Interviewer: What surface does the binder cover?

Designer: Mostly beta strands, where hydrophobic side chains lie among charged ones, on a beta-lactamase-inhibitor-like PepSY-like domain-containing protein from unclassified Verrucomicrobiae. None of these binders has been made or assayed; structures and outcomes alike are computed.

Interviewer: The target reads: MVTGLAPAVWAGEESSKELPDAVRSRVSENLGGGHVDDIKVIRIDERRLYLVEIDLPGPRERKLHITGEGILLKIVDKLRLPDLPPATRPVVDPILANKGRFDGADKVTTNGRVEYHVEFDLPGRVELVLVLSESGEVISRREEANL

The starting 67-residue minibinder reads: RVSLEELVKQGKQLVKDNWRKLLERERAEVEQMLANYDKQVGKGSSEATLRAIMSEIFIPVYVAVTN

A model of the two together, with the target as the first chain:
């Protein structure tokens, strides 16, 4: 986390019994048949951002980002490689064929917009992060030297 | 509770440290929020108002870089 923000930003665990009603309602609407596994709160001055982890059947993992007022900012659903939309495979498959190793993917829903964040380990200790639309358009590509 | 000066310093540092991780649309949003902060300073807005605006800048940056 950002060390320069220690006085203004706190991270901690919180039980569901201590949630504002608006946050509790938003979580209930998005349980997807699962149950809450963990709740972290990020305090930014007088603001709060709730990070809610949900264990879905299957098993699958979901995370919610909710403001203290109950605004759902983001849903993150963890994906395996076969869960990616078929339209993304023409971008993904060549990377795998060129010695890229799939390192994980997330379906990220932000204000109704769905994007797929896909990570690969490339040769030479390079991480590749792609952000793809459901139709397979490359929204962002970022490579980082790792370790 | 930190001072407004410290809150602003921390907010700007957060933006700087995470800039490369932001999508183009996220960068545009943050830039507009920072410009609005400066505008409110120029209008002589209250500390409470300025503090609220700066605190709102942290949220999209933190959300963008946290999955």
């Amino acid at each position: 986390m950002v060390t320069g923000l220690a006085p203004a930003v706190w991270a901690g665990e919180e039980s569901s019994k201590e949630l504002p009603d608006a946050v509790r309602s938003r979580v209930s609407e998005n349980l997807g048949g699962g149950h809450v596994d963990d709740i972290k709160v990020i305090r930014i001055d007088e603001r709060r951002l709730y990070l809610v982890e949900i264990d879905l059947p299957g098993p699958r993992e979901r995370k919610l980002h909710i403001t203290g007022e109950g605004i759902l900012l983001k849903i993150v659903d963890k994906l395996r490689l076969p869960d990616l939309p078929p339209a993304t495979r023409p971008v993904v498959d060549p990377i795998l064929a060129n010695k890229g190793r799939f390192d994980g993917a997330d379906k990220v829903t932000t204000n109704g917009r769905v994007e797929y964040h896909v990570e690969f380990d490339l040769p030479g200790r390079v991480e590749l992060v792609l952000v793809l639309s459901e139709s397979g358009e490359v929204i962002s590509r970022r490579e980082e030297a790792n370790l | 509770r930190v001072s407004l000066e410290e809150l602003v310093k921390q907010g700007k540092q957060l933006v700087k440290d995470n800039w490369r991780k932001l999508l183009e649309r996220e960068r545009a949003e943050v830039e507009q929020m920072l410009a609005n902060y400066d505008k409110q300073v120029g209008k002589g807005s209250s500390e409470a108002t300025l503090r609220a605006i700066m605190s709102e800048i942290f949220i999209p940056v933190y959300v963008a870089v946290t999955n």

What does Arg51→Glu + Phe58→Leu do to the binder?

Designer: In helix 3, Arg51 forms a salt bridge with target Asp45, and Phe58 rests against target Val9 and Ile44. Predicted affinity falls sharply, and no reliable pose emerges. Glutamate may repel Asp45, though either replacement could be responsible.

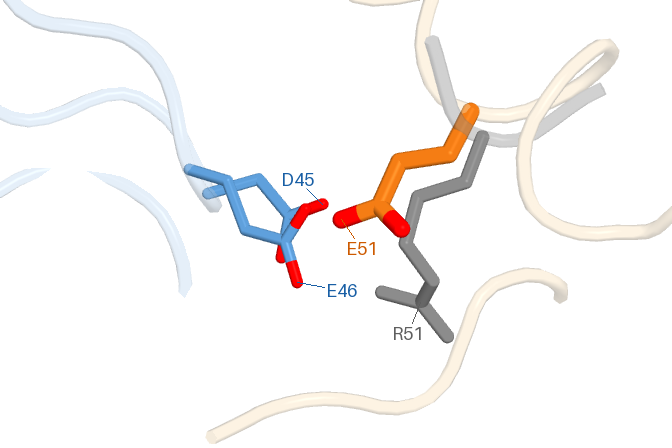
Arg51→Glu overlaid on the earlier pose, with the old side chain gray, the new orange, and target Asp45 and Glu46 blue. In every panel, a dashed line is a polar contact in that particular model; the discussion ignores those that don't recur across predictions.

Interviewer: And Arg25→Pro + Thr66→Val?

Designer: Arg25 in helix 2 pairs with target Glu115; Thr66 in the tail contacts target His65 and Lys74. This variant comes out far behind in the prediction. Pro25 has no stable partner and may distort its helix, while Val66 makes its backbone hydrogen bond to His65 instead of Lys74.

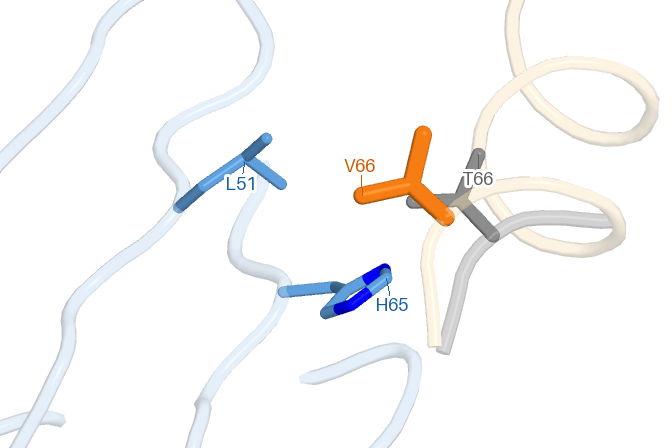
Thr66→Val beside target Leu51 and His65.

Interviewer: What about Arg20→Leu + Ser55→Asp?

Designer: Arg20 in helix 1 pairs with target Glu144, and Ser55 touches target Arg47. The change is expected to hurt badly, leaving no dependable pose. Losing a salt bridge and adding negative charge near target Asp45 and Glu46 may both contribute.

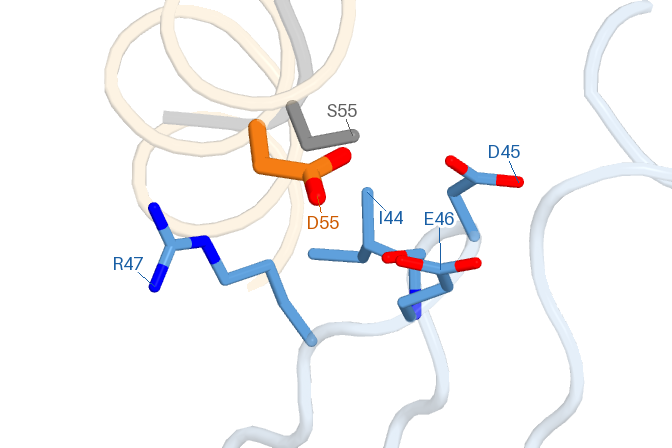
Ser55→Asp overlaid on the earlier pose, near target Asp45, Glu46 and Arg47.

Interviewer: How does Asn18→Asp + Glu56→Asp fare?

Designer: Asn18 has no consistent partner, while Glu56 pairs with target Arg47. The variant greatly underperforms in silico, and its placement is uncertain. Aspartate suits helices poorly, which could matter at both positions.

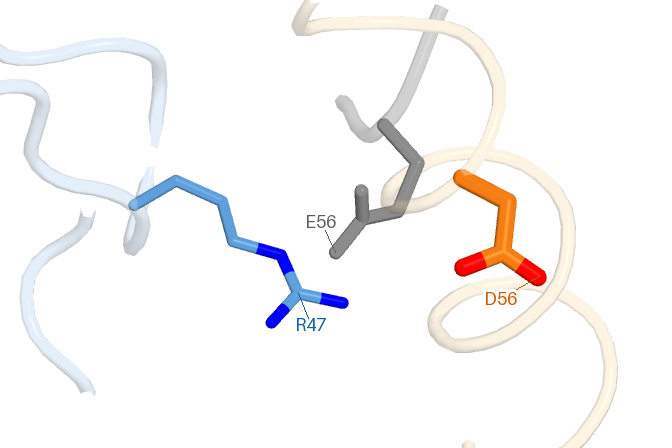
Glu56→Asp overlaid on the earlier pose, beside target Arg47.

Interviewer: Take Arg25→Ala + Val63→Gln.

Designer: Arg25 bridges to target Glu115, and Val63 nestles against target Leu49 and Lys74. The pair is predicted to weaken binding severely, with no convincing pose. Alanine cannot keep the bridge, and polar glutamine probably suits the greasy patch poorly.

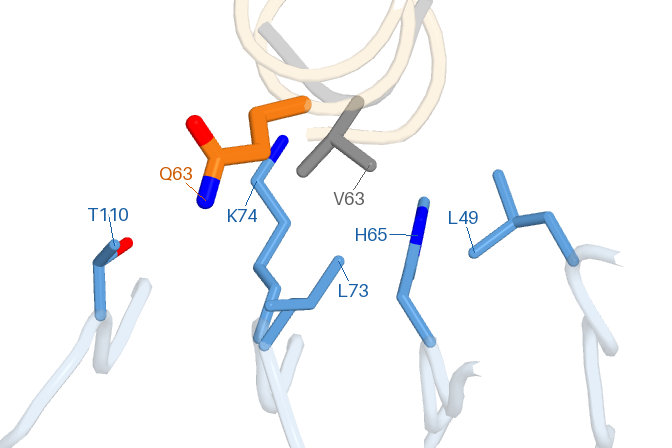
Val63→Gln overlaid on the earlier pose, near target Leu49 and Lys74.

Interviewer: And Arg25→Leu + Tyr62→Gln?

Designer: Besides that same arginine, this replaces a ring lying against target Ile42 and Leu49. Predicted affinity falls steeply. Leu25 only grazes target Arg113, and Gln62 keeps Ile42 alone, suggesting a cost in charge pairing, hydrophobic burial or both.

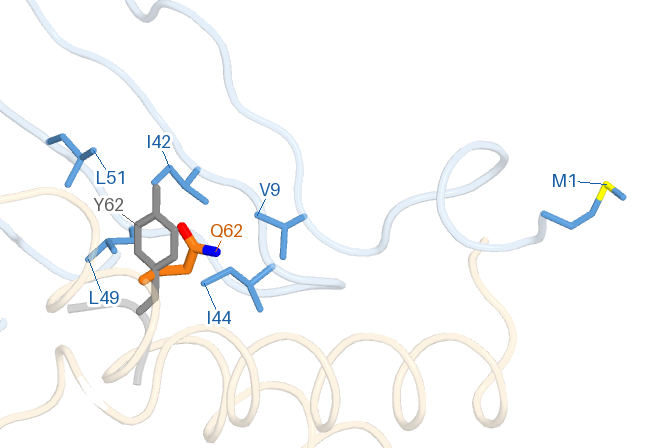
Tyr62→Gln among target Ile42, Ile44 and Leu49.

Interviewer: What happens with Arg1→Gln + Val63→Ile?

Designer: Arg1 pairs with target Glu46, and Val63's backbone bonds to target Lys74. The variant comes out far behind in the prediction, without a trustworthy pose. Glutamine gives up the charge, and isoleucine's extra carbon may crowd a snug site.

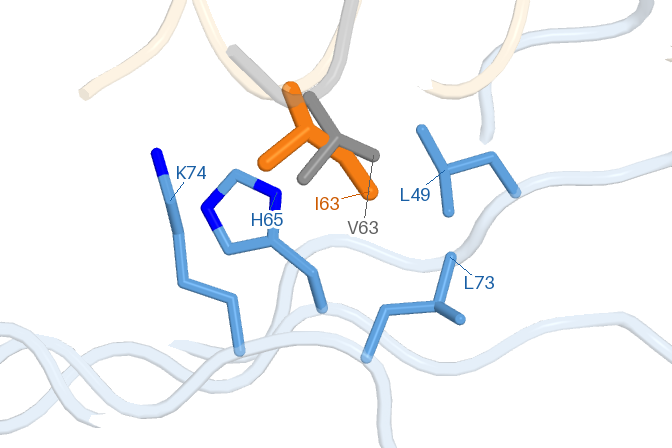
Val63→Ile overlaid on the earlier pose, near target Leu49, Leu73 and Lys74.

Interviewer: And with Val2→Leu + Ser55→Leu?

Designer: Val2 touches target Pro7 and Ala8; Ser55 touches target Arg47. Predicted binding is about level, so the starting design remains the current lead. Leu2 trades Pro7 for a backbone bond to target Asp45, and Leu55 adds target Ile44 and Glu46. Binder Glu56 loses its packing against Arg47, so gains and losses may cancel.

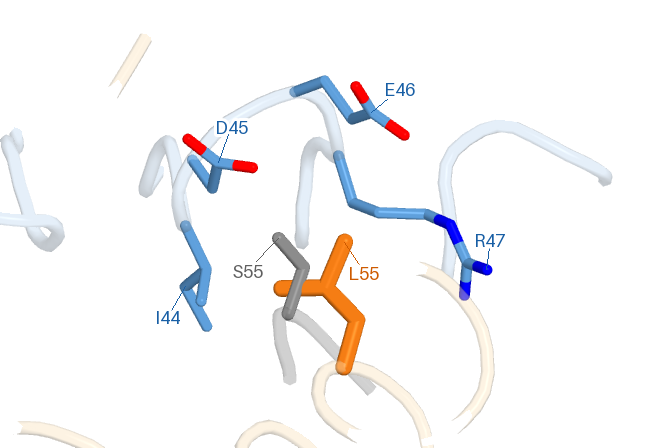
Ser55→Leu beside target Ile44, Glu46 and Arg47.

Interviewer: How about Phe58→Tyr + Ala64→Lys?

Designer: Phe58 covers target Val9 and Ile44, while Ala64 brushes target Lys74. This is expected to hurt greatly, and no clear pose results. A hydroxyl on a hydrophobic patch, or one lysine beside another, could explain it.

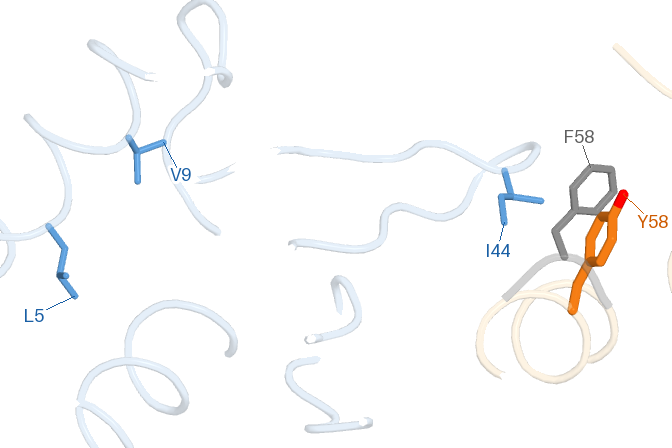
Phe58→Tyr near target Leu5, Val9 and Ile44.

Interviewer: What of Ala64→Tyr + Thr66→Ile?

Designer: Ala64 skims target Lys74, while Thr66 bonds to it and leans on target His65. The pair is predicted to strengthen binding greatly and becomes the current lead. Ile66 packs against target Leu51 and His65, with backbone bonds to both His65 and Lys74; Tyr64 lightly touches target Lys74 and Thr110. A better anchored tail is plausible, but neither replacement is isolated.

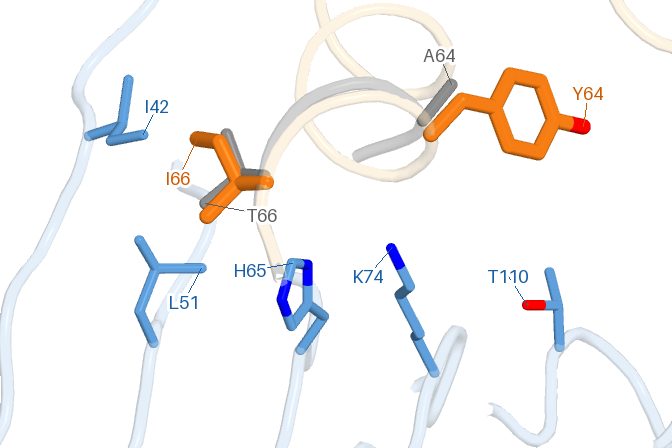
Ala64→Tyr + Thr66→Ile with target Leu51, His65, Lys74 and Thr110.

Interviewer: From there, Ser55→Ala + Phe58→Met?

Designer: Ser55 now just grazes target Ile44, Asp45 and Arg47; Phe58 still covers target Val9 and Ile44. Predicted affinity rises, making this the current lead. Ala55 rests on Arg47 and Met58 on Ile44. The contacts alone don't explain the gain; alanine's preference for helices or methionine's flexibility might.

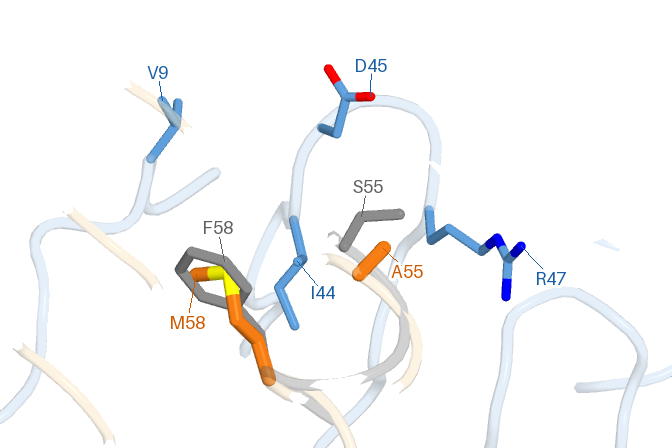
Ser55→Ala + Phe58→Met with target Val9, Ile44 and Arg47.

Interviewer: And Arg1→Lys + Lys21→Val?

Designer: Arg1 pairs with target Glu46, and Lys21 scarcely reaches target Arg142. The prediction hardly moves, so neither replacement is kept. Lys1 preserves the salt bridge, suggesting either positive residue serves, and Val21 settles against Arg142.

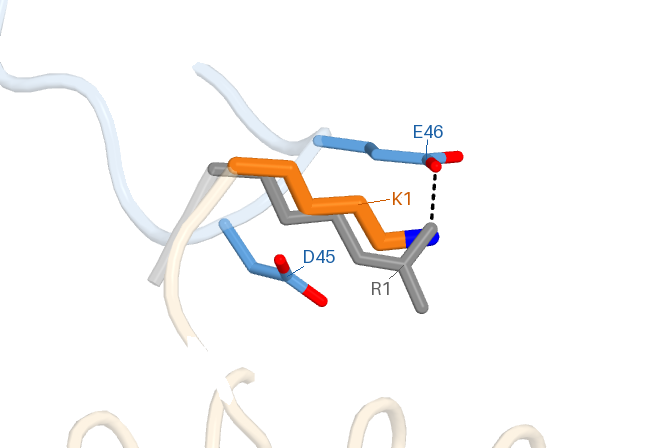
Arg1→Lys beside target Asp45 and Glu46.

Interviewer: Consider Arg25→Tyr + Val63→Glu.

Designer: Arg25 holds target Glu115, and Val63 sits among target Leu49, Leu73 and Lys74. The variant underperforms heavily in silico, with no credible pose. Burying a charge between leucines is probably costly, as may be losing the bridge.

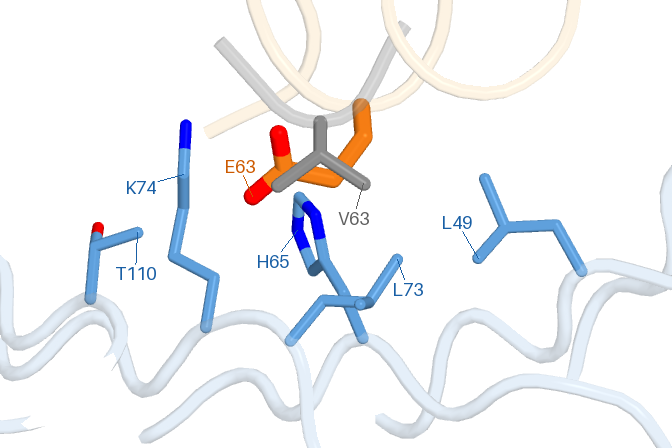
Val63→Glu among target Leu49, Leu73 and Lys74.

Interviewer: What does Lys21→Asn + Leu23→Lys do?

Designer: Lys21 brushes target Arg142, and Leu23, in a loop, lies on target Val131. Predicted affinity falls. Asn21 hydrogen-bonds to Arg142, and Lys23 keeps Val131 while pairing with target Glu115. Binder Arg25 loses that partner, so the new bridge may merely displace the old.

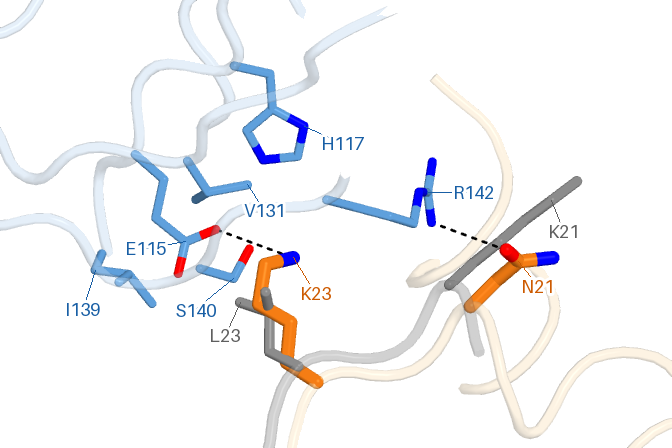
Lys21→Asn + Leu23→Lys with target Glu115, Val131 and Arg142.

Interviewer: And Ala52→Gly + Glu56→Arg?

Designer: Both face target Arg47, Ala52 faintly and Glu56 through a salt bridge. Predicted binding is essentially unchanged, and the current lead stays. Gly52 remains marginal, while Arg56 puts like charges together. That bridge appears dispensable, so its loss alone is unlikely to explain the earlier Asp56 variant.

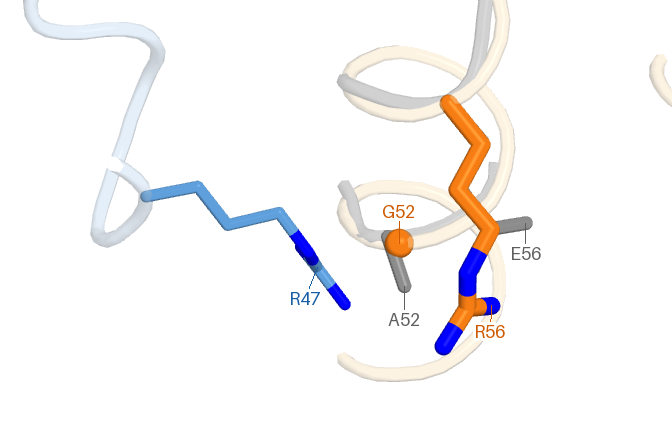
Ala52→Gly + Glu56→Arg beside target Arg47.

Interviewer: How does Asn18→Asp + Tyr62→Glu fare?

Designer: Asn18 grazes target Leu5; Tyr62 contacts target Leu5, Ile42 and Ile44 and hydrogen-bonds to the backbone of target Ala6. The change is predicted to weaken binding drastically, leaving the pose unresolved. Glutamate likely suits that hydrophobic site poorly, though Asp18, shared with another poor variant, may contribute.

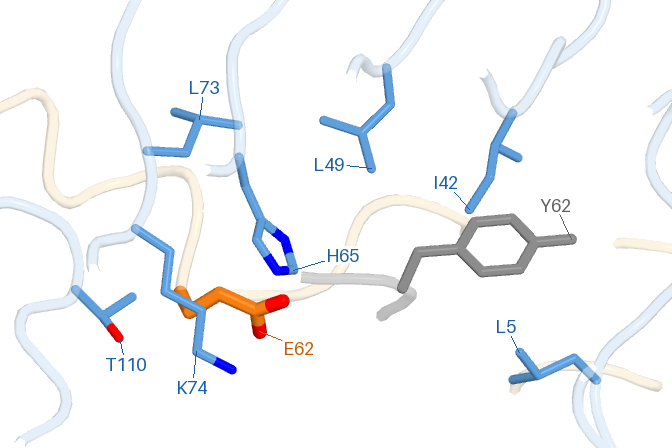
Tyr62→Glu overlaid on the earlier pose, near target Leu5, Ile42 and Leu49.

Interviewer: What about Leu23→Thr + Met58→Leu?

Designer: Leu23 lies on target Val131, and Met58 on target Ile44. The variant comes out behind in the prediction. Leu58 keeps Ile44, but Thr23 shifts to target Ile139 and Ser140, and binder Arg25 loses its salt bridge, perhaps because the loop moves.

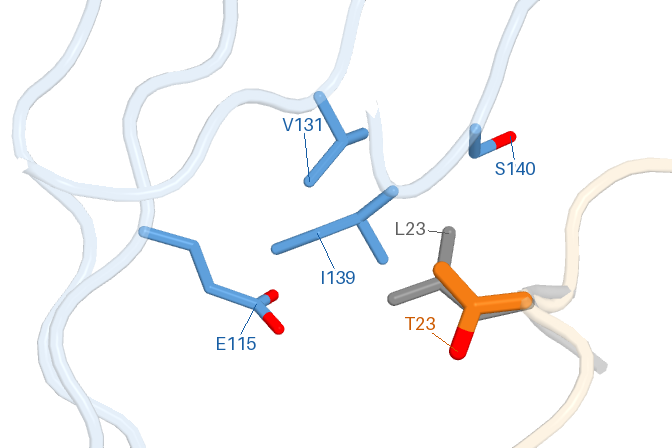
Leu23→Thr near target Val131, Ile139 and Ser140.

Interviewer: Which design is best overall?

Designer: The one carrying Ser55→Ala + Phe58→Met + Ala64→Tyr + Thr66→Ile, which far outperforms the start in silico and has a confidently modelled interface. It reads: RVSLEELVKQGKQLVKDNWRKLLERERAEVEQMLANYDKQVGKGSSEATLRAIMAEIMIPVYVYVIN

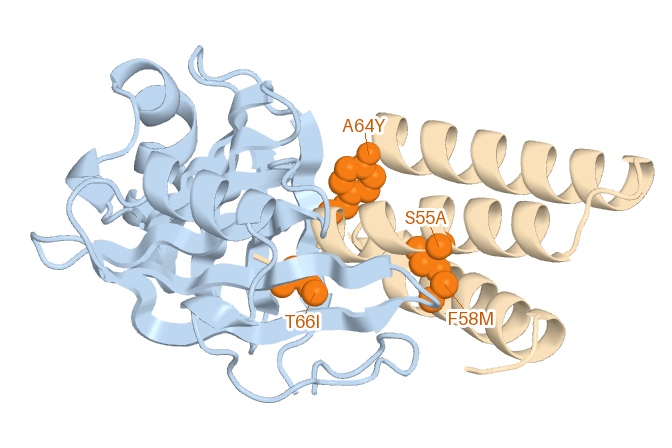
The final complex, target pale blue and binder pale orange, with side chains that differ from the start as orange spheres.

Interviewer: What does this target want from a binder?

Designer: The predictions favor a closely fitted hydrophobic face along binder helix 3 and the tail: flexible Met58 on target Ile44, aromatic Tyr62 on target Ile42, compact Val63 on target Leu49, and branched Ile66 on target Leu51, with backbone bonds to target His65 and Lys74. Small Ala55 and aromatic Tyr64 accompany them. Around that face, they favor binder Leu23 on target Val131, and positive residues at binder positions 1, 20, 25 and 51, facing target Glu46, Glu144, Glu115 and Asp45 respectively.

They disfavor glutamine or glutamate at binder positions 62 and 63, polar residues at 23, acids at 18, 51 or 55, and losing Arg25. Because the replacements all come in pairs, each single-position preference remains an inference.